The target is the uracil-DNA glycosylase inhibitor of Bacillus phage vB_BpuM-BpSp.

Target sequence: MKFNISIISFIFTMIHKNNKRKHNLKRKDNSLMYKNIEDLNKFASKILETEISFEESITFTPDEVEENIGEKPNRDKICHSTSLEDGRVIMLLTELEPNYTPWKLLELEEDGFKELYSKSI

Starting nanobody, numbered sequentially along the chain: QVQLVESGGGLVQAGGSLRLSCGASGTIFIIFEMGWYRQASGKQRELVASIMSQGGTNYADSVKGRFTISRDNAKNTVYLQMNSLKPEDTAVYYCKAIIFPGRKVKVYWGQGTQVTVSS

A model of the two together, with the target as the first chain:
């Protein structure tokens, strides 16, 4: 009984190619997954080019967000905040669990916020 | 409305000590951060020390080891213990608080208290 090694090798190669393609597409689709505070720390640290470690998180309703930044989101947001050694106060507004997608990164000012990052529509 | 009231400034000899106090009063939901800034004549206002609601502290390099910030959450009050004072510590010291009254984030400043360190 002969089995065709070339056919098995071809099928195996095609399966690996398809898996690589699916993995790459899935990786592109999932590259923006934010599961925990350390993911958010890394996000903010990259933008600010300094180490950021958020210390406080408070959930705001859309009305409360609008009162603070003048823009009303469709859903609740979590405001993660910390202060830097130079006195700047950094706030990151995100979606809620399970994927805390960054929406806006803000620096607190006397009468408002300086926008450091905002997610495009 | 929130008000910040500072006290404890004055004239002191070099090497001496002062303790500044800043009490927050009014409608307060959460005090995220309280701290002290100073402004010497002709200079920009600079951070001296800050303390967050969870106890994390920051200090300017020029005051590390000499100044200590502390917080009494029950009184909504922050303190700055200033030891080994130098003439270059002479400035108006301002209390700052970041507070969530009604979940609107606001920065509050006190009116300032003069600290003068003589040689």
């Amino acid at each position: 009984m002969k089995f065709n090694i070339s056919i098995i090798s071809f099928i195996f190669t095609m399966i690996h190619k398809n898996n690589k393609r699916k993995h790459n597409l899935k990786r592109k689709d999932n590259s923006l997954m934010y599961k925990n505070i350390e993911d958010l720390n890394k996000f903010a640290s990259k933008i600010l080019e300094t180490e950021i470690s958020f210390e406080e998180s408070i959930t705001f309703t859309p009305d409360e967000v609008e009162e603070n930044i003048g823009e009303k989101p469709n859903r609740d947001k979590i405001c993660h905040s910390t202060s830097l050694e130079d006195g700047r106060v950094i706030m990151l507004l995100t979606e809620l669990e399970p994927n805390y997608t960054p929406w806006k990164l803000l620096e607190l000012e006397e009468d408002g916020f300086k926008e450091l990052y905002s997610k495009s529509i | 409305q929130v008000q910040l009231v500072e006290s404890g400034g004055g004239l002191v000899q070099a090497g001496g000590s002062l303790r500044l106090s800043c009490g927050a009063s009014g409608t307060i939901f959460i005090i995220f951060e309280m701290g002290w800034y100073r402004q010497a004549s002709g200079k920009q206002r600079e951070l001296v020390a800050s303390i967050m609601s969870q106890g994390g502290t920051n200090y300017a390099d020029s005051v590390k080891g000499r100044f200590t910030i502390s917080r009494d959450n029950a009184k909504n009050t922050v303190y700055l213990q200033m030891n080994s004072l130098k003439p270059e510590d002479t400035a108006v010291y301002y209390c700052k608080a970041i507070i969530f009254p009604g979940r609107k984030v606001k920065v509050y400043w006190g009116q300032g208290t003069q600290v003068t360190v003589s040689s």

All structures and changes in binding described here are computed predictions, not measurements.

The first variant carries I98T in the binder's CDR3, where I98 rests against target V89 and L108. It is predicted to bind less strongly than the starting design, which remains the running best. No reliable bound structure emerges, but a smaller, more polar threonine plausibly suits these two hydrophobic side chains poorly.

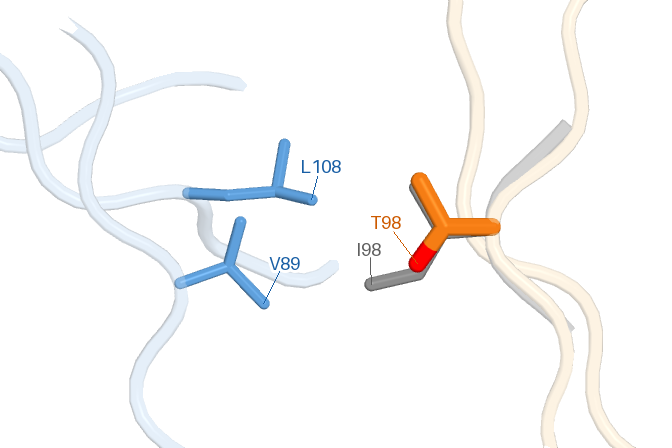
I98T laid onto the earlier pose, with the old side chain in gray, the new one in orange and target V89 and L108 in blue. Dashes in these pictures mark polar contacts in a single prediction; only those that persist from model to model count as bonds in the text.

The next variant combines F32H, Q54E, R103K and V107S. Binder F32 touches target E56, S81, T82 and V89, Q54 grazes target E55 and E56, R103 forms a salt bridge with target E64, and V107 meets target L108. Predicted binding deteriorates, and the set is dropped. The pose is uncertain, and although a glutamate beside two target glutamates may be repelled, no single replacement can be blamed.

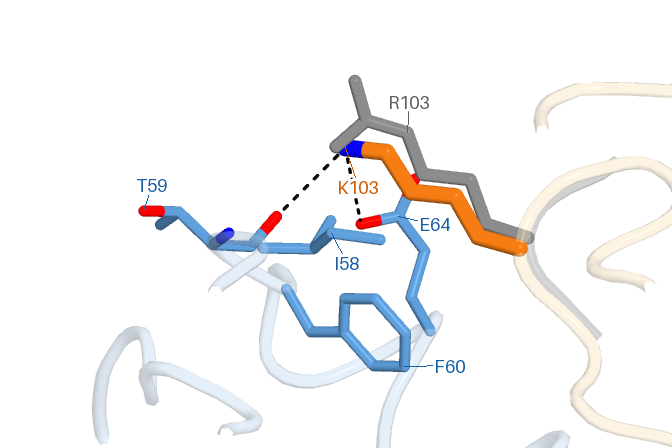
R103K beside target I58, T59, F60 and E64.

E33N replaces a CDR1 glutamate that only brushes target S83 and V89. The binder's modelled hold on the target is about unchanged, so E33 stays. N33 lightly touches target S83, and binder K104 loses its hydrogen bond to the backbone of target E67. Removing the charge alone seems to offer little.

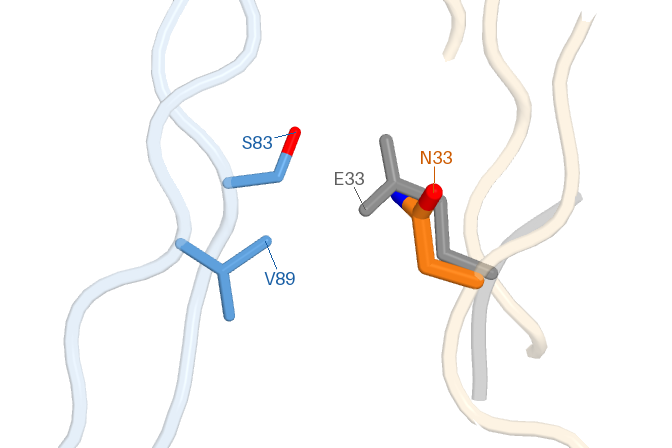
E33N near target S83 and V89.

Q54Y alters the CDR2 glutamine at the edge of target E55 and E56. In predicted binding, the advantage goes to the running best. The variant cannot be placed with confidence, so a poor fit of the bulky ring at this acidic edge is only a possibility.

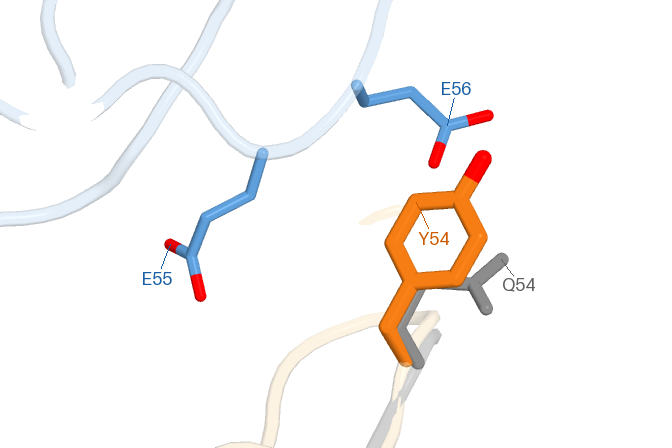
Q54Y laid onto the earlier pose, with target E55 and E56.

V105Q changes a CDR3 valine that lies against target M91 and L108 and hydrogen-bonds through its backbone to target N68. Predicted binding is lower, and V105 is retained. No dependable pose results; the likely cost is a polar amide facing a hydrophobic patch.

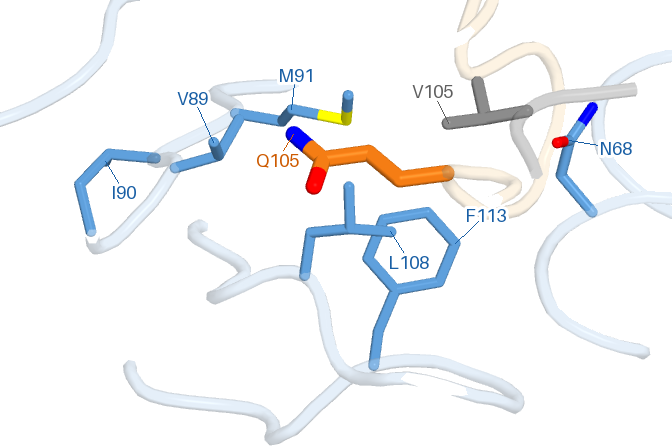
V105Q laid onto the earlier pose, with target N68, M91, L108 and F113.

N58E, K96L, I98V and F100R are made together. Binder N58 contacts target E85, K96 skims target G87, I98 meets target V89 and L108, and F100 lies on target I58. The variant is expected to bind less strongly than the running best and is set aside. Its contacts are unresolved. An acid beside target E85 and a charge against target I58 are both plausible liabilities, though neither is isolated.

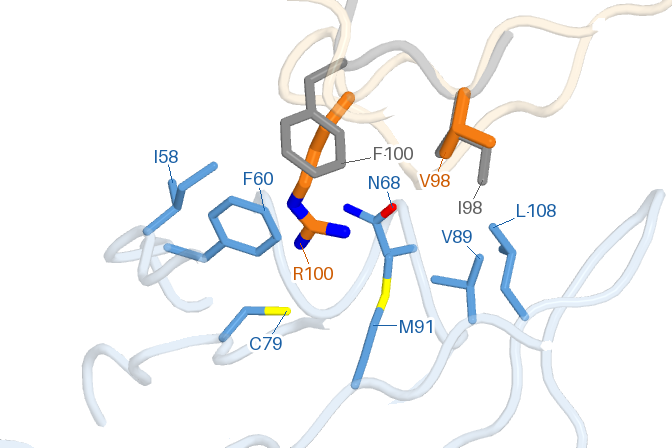
F100R and I98V laid onto the earlier pose, with target I58, F60, V89 and L108.

E33L returns to the binder glutamate in slight contact with target S83 and V89. Predicted binding improves greatly, and this variant becomes the running best. L33 touches the same pair just as lightly, while binder M52 loses contact with target S83, so the contacts do not explain the gain. Since asparagine makes little difference here, nonpolar character near target V89 probably matters more than loss of the charge alone.

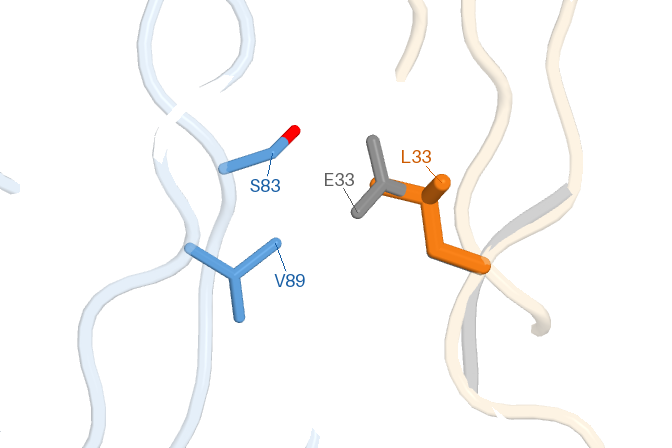
E33L with target S83 and V89, the old binder laid onto the new pose.

F32I, M52F, G56R and V105Y follow. In the running best, F32 touches target E56, I58 and M91, and M52 touches target E55 and T82. The G56 backbone bonds to target E55, while V105 meets target F60 and bonds to target N68. The modelled hold is stronger, and all four replacements are carried forward.

F52 spreads across target E55, E56, S81, T82 and S83. R56 forms a salt bridge with target E55 and hydrogen bonds to target T82 and S83. Y105 keeps the backbone bond, contacts target L108 and hydrogen-bonds to the backbone of target G112, whereas I32 makes only glancing contacts. A broad ring and a positive charge plausibly suit these acidic and polar strands, but the credit belongs to the set.

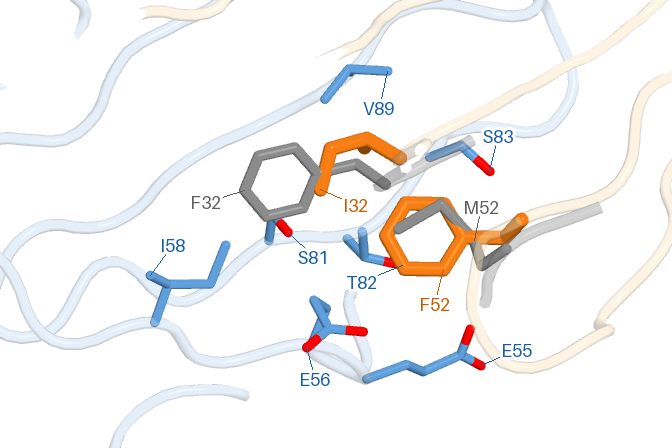
M52F and F32I with target E55, E56, I58, S81, T82, S83 and V89.

The next variant carries L33E, F52M, R56G and Y105I. Binder L33 now rests on target V89, F52 and R56 engage the strands around target E55 and T82, and Y105 reaches target N68, L108 and G112. The prediction gives the running best a large advantage. No trustworthy pose is obtained. Three replacements restore starting residues, probably undoing earlier gains, though Y105I may also contribute.

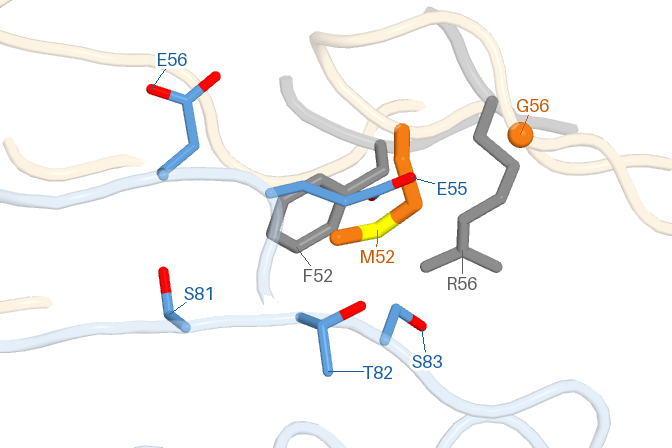
F52M and R56G with target E55, E56, S81, T82 and S83.

V107F enlarges a CDR3 valine that at this stage contacts target E110. Computed binding is higher, and the variant becomes the running best. F107 spans target L108, E109 and E110, so wider coverage is a likely reason. Elsewhere, binder I32 gains contact with target V89 and K104 bonds to the backbone of target E67, while W109 loses its packing against target E110.

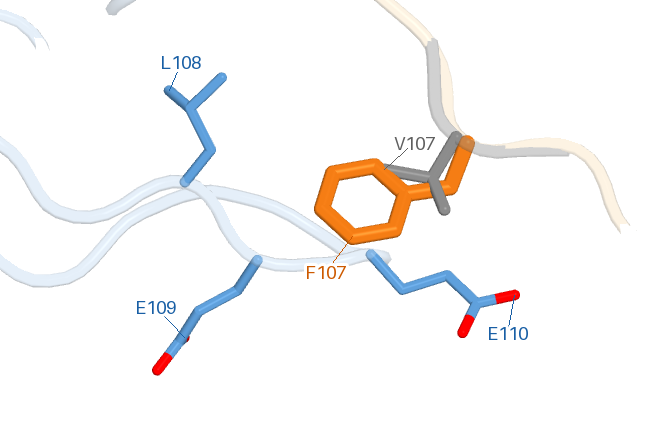
V107F beside target L108, E109 and E110.

I98L changes the branching of a binder side chain that sits on target V89. The variant is predicted to bind less strongly than the running best and is not kept. L98 still meets target V89, and binder K96 gains a salt bridge with target E110. However, binder I32 and L33 both lose their packing against target V89, suggesting that the new shape disturbs its neighbours.

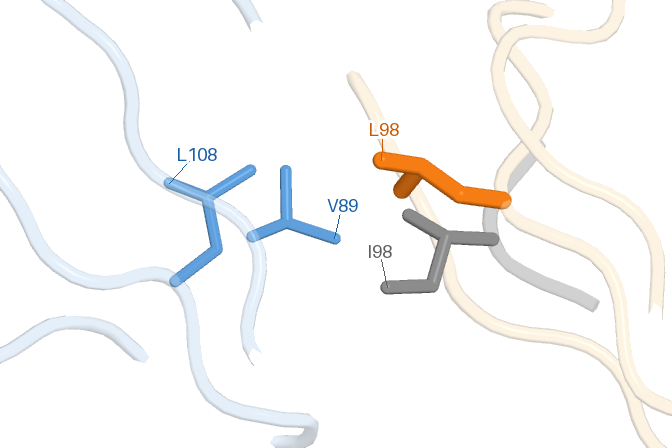
I98L with target V89 and L108.

L33N, Q54S, F100I and Y105F come as a group. Binder L33 touches target V89, Q54 hydrogen-bonds to target E56, F100 lies on target F60, and Y105 contacts target N68, L108 and G112. Predicted binding deteriorates sharply, and the running best stands. N33 and I100 hardly reach the target, and S54 bonds to target E55 instead. F105 settles among target F60, C79, M91 and L108 but lacks the bond to target G112. Thinner contact around target V89 and E56 may outweigh that new packing.

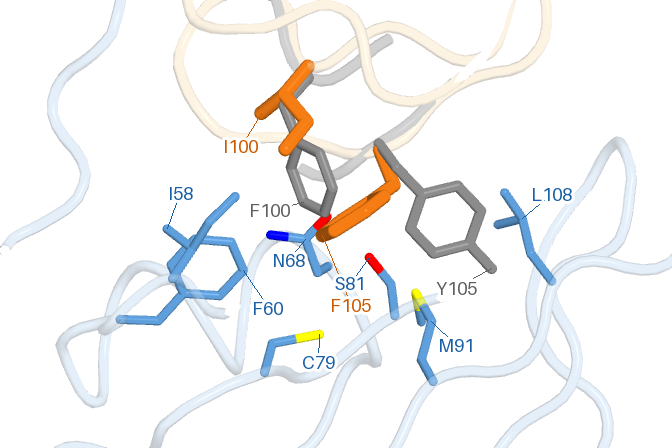
Y105F and F100I with target I58, F60, C79, M91 and L108, the old binder laid onto the new pose.

N58V replaces a CDR2 asparagine that hydrogen-bonds to the backbone of target L84 and touches target E85. The computed hold is weaker, so N58 stays. Valine preserves the contact with target E85, but its side chain cannot make the hydrogen bond, which probably accounts for the loss.

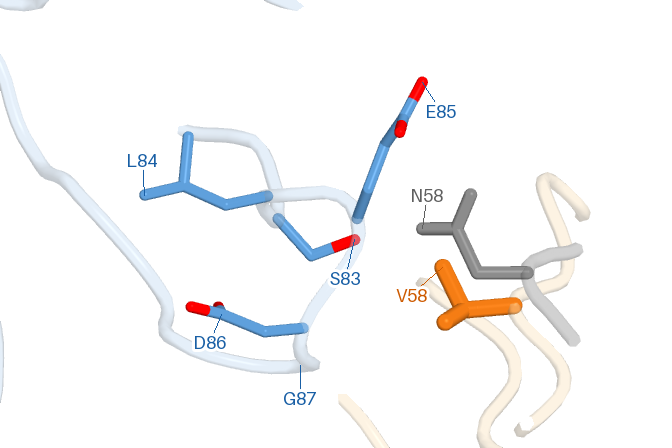
N58V beside target S83, L84, E85, D86 and G87.

Another variant combines F29L, S53R, R103Y and Y105L. Binder F29 rests on target I58, S53 bonds to target E56, R103 engages target T59, F60, E64 and N68, and Y105 contacts target N68, L108 and G112. The predicted advantage lies heavily with the running best. The variant has no well-defined pose. Crowding by arginine at the small S53 site or loss of the Y105 ring could contribute, but the effects cannot be separated.

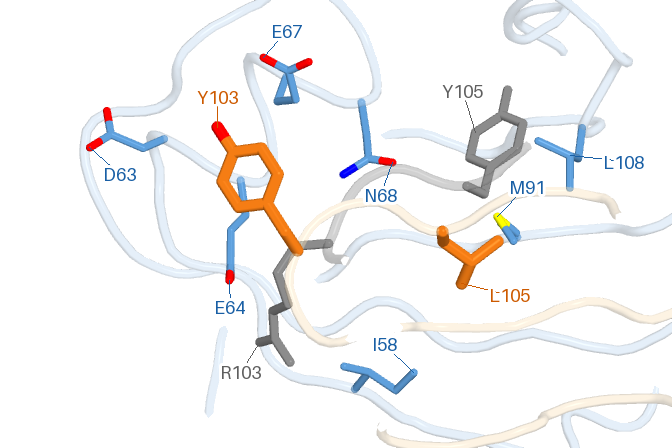
R103Y and Y105L with target E64, E67, N68, M91 and L108.

L33W, F52M, I98V and Y105I are applied together. Binder L33 and I98 both touch target V89, F52 covers the strands around target E56 and S81, and Y105 reaches target N68, L108 and G112. Predicted binding is much lower, and none is kept. W33 bonds to target S83, V98 shifts to target L108, and M52 misses target E56 and S81. I105 contacts target F60, N68, M91, L108 and F113. Filling that patch apparently fails to offset the other changes, which remove both the F52 and Y105 rings.

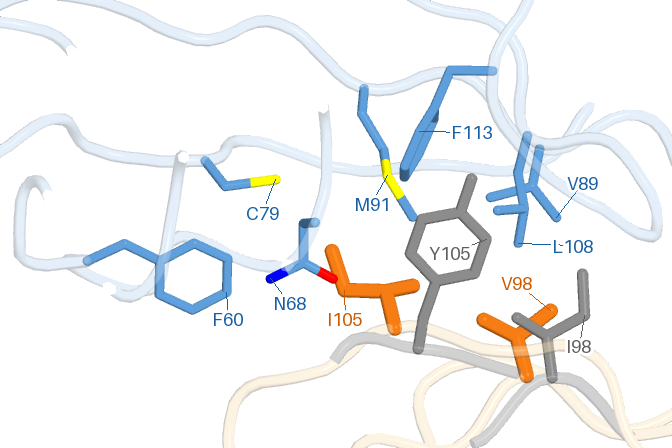
Y105I and I98V with target F60, N68, V89, M91, L108 and F113.

I98V, F100L, P101E and F107N all fall in CDR3. Binder I98 touches target V89, F100 touches target F60, P101 has no stable contact, and F107 lies along target L108 to E110. The variant is predicted to bind more strongly than the running best and takes its place.

V98 meets target L108, L100 spans target I58 and F60, and E101 makes no lasting contact. N107 hydrogen-bonds to the backbone of target E109 and touches target E110. Binder K96 gains a salt bridge with target E110, L47 reaches target G87 and Y105 reaches target F60, while CDR1 loses some packing. The CDR3 loop may seat better as a whole; I98V also appears in variants that fare worse, and no replacement can be credited alone.

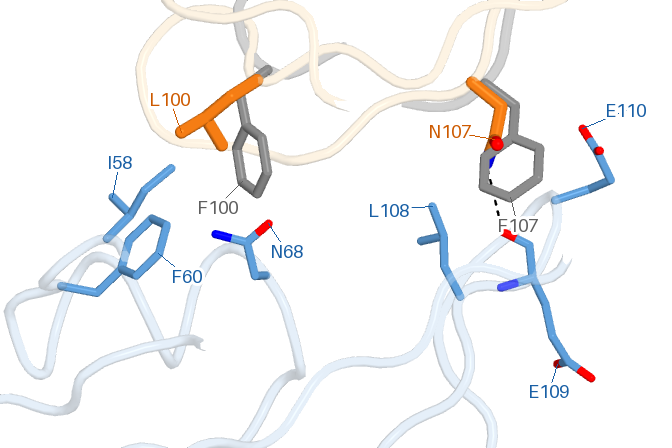
F107N and F100L with target I58, F60, L108, E109 and E110.

R56K, V98T, L100N and Y105W come next. Binder R56 bonds to target E55, T82 and S83, V98 touches target L108, L100 touches target I58 and F60, and Y105 now sits among target F60, C79, M91 and F113. Modelled binding deteriorates markedly, and the set is discarded. With no reliable pose, the causes are conjectural: positions 98 and 100 turn polar against hydrophobic partners, lysine offers fewer hydrogen bonds than arginine, and tryptophan may be too large.

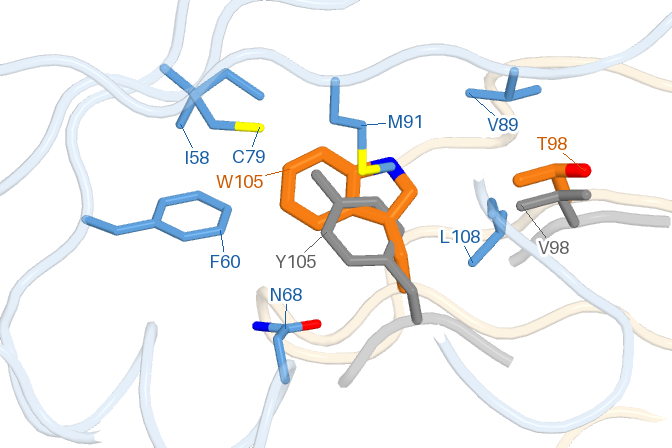
Y105W and V98T with target F60, C79, V89, M91 and L108.

R103Y alone replaces the arginine that forms a salt bridge with target E64, touches target F60 and hydrogen-bonds to target T59 and N68. The predicted hold is essentially unchanged, and R103 is retained. Y103 loses the salt bridge and the bond to target T59, yet still lies against target F60 and E64 and keeps its backbone bond to target N68. Those shared contacts appear to matter more than the charge.

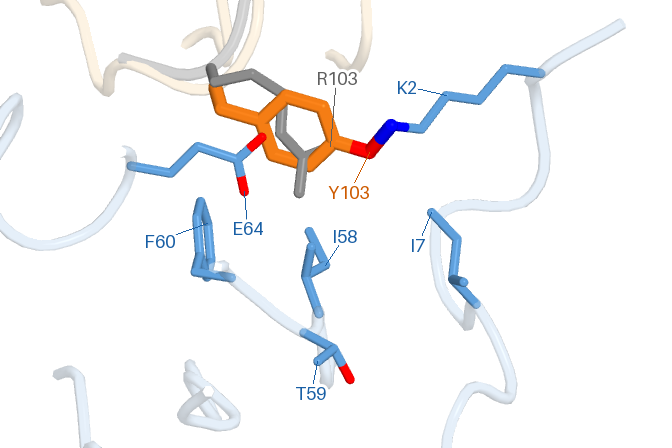
R103Y beside target I58, T59, F60 and E64.

The overall best design differs from the start by F32I, E33L, M52F, G56R, I98V, F100L, P101E, V105Y and V107N. It is predicted to bind far more strongly than the starting nanobody, and its interface is modelled with confidence.

Final sequence: QVQLVESGGGLVQAGGSLRLSCGASGTIFIIILMGWYRQASGKQRELVASIFSQGRTNYADSVKGRFTISRDNAKNTVYLQMNSLKPEDTAVYYCKAVILEGRKYKNYWGQGTQVTVSS

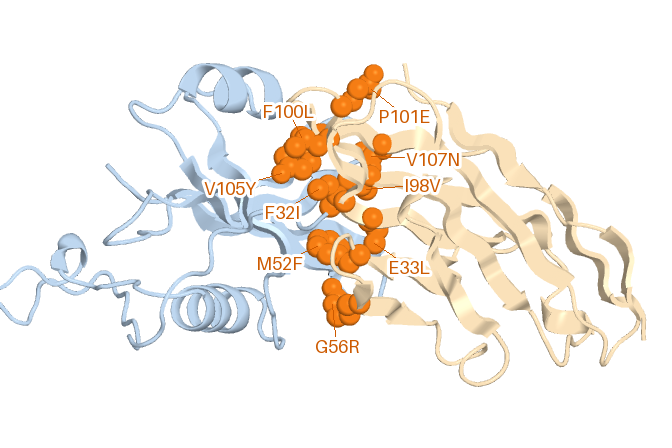
The whole final complex, with the target in pale blue, the binder in pale orange and the side chains that differ from the start as orange spheres.

Against this target, the predictions favor a binder that meets the acidic and polar strands with CDR2 and the hydrophobic patch with CDR3. In CDR2, the favored combination has aromatic F52 across the strands and positively charged R56 at target E55, with hydrogen bonds from S53 and Q54 to target E56 and from N58 to the backbone of target L84. In CDR1, leucine at position 33 gives the largest predicted gain of any single replacement, despite its light contact.

In CDR3, the predictions favor modest aliphatic side chains at positions 98 and 100, and tyrosine at 105 against target F60, C79, M91 and F113. Binder K96, N107 and framework W109 engage target E110, though much of this arrangement is supported only by combined replacements. Position 107 can offer either aromatic packing or a hydrogen bond to the target backbone, and position 103 accepts arginine or tyrosine. The predictions argue against threonine or leucine at 98, glutamine at 105, tyrosine at 54, valine at 58, and glutamate or asparagine in place of L33.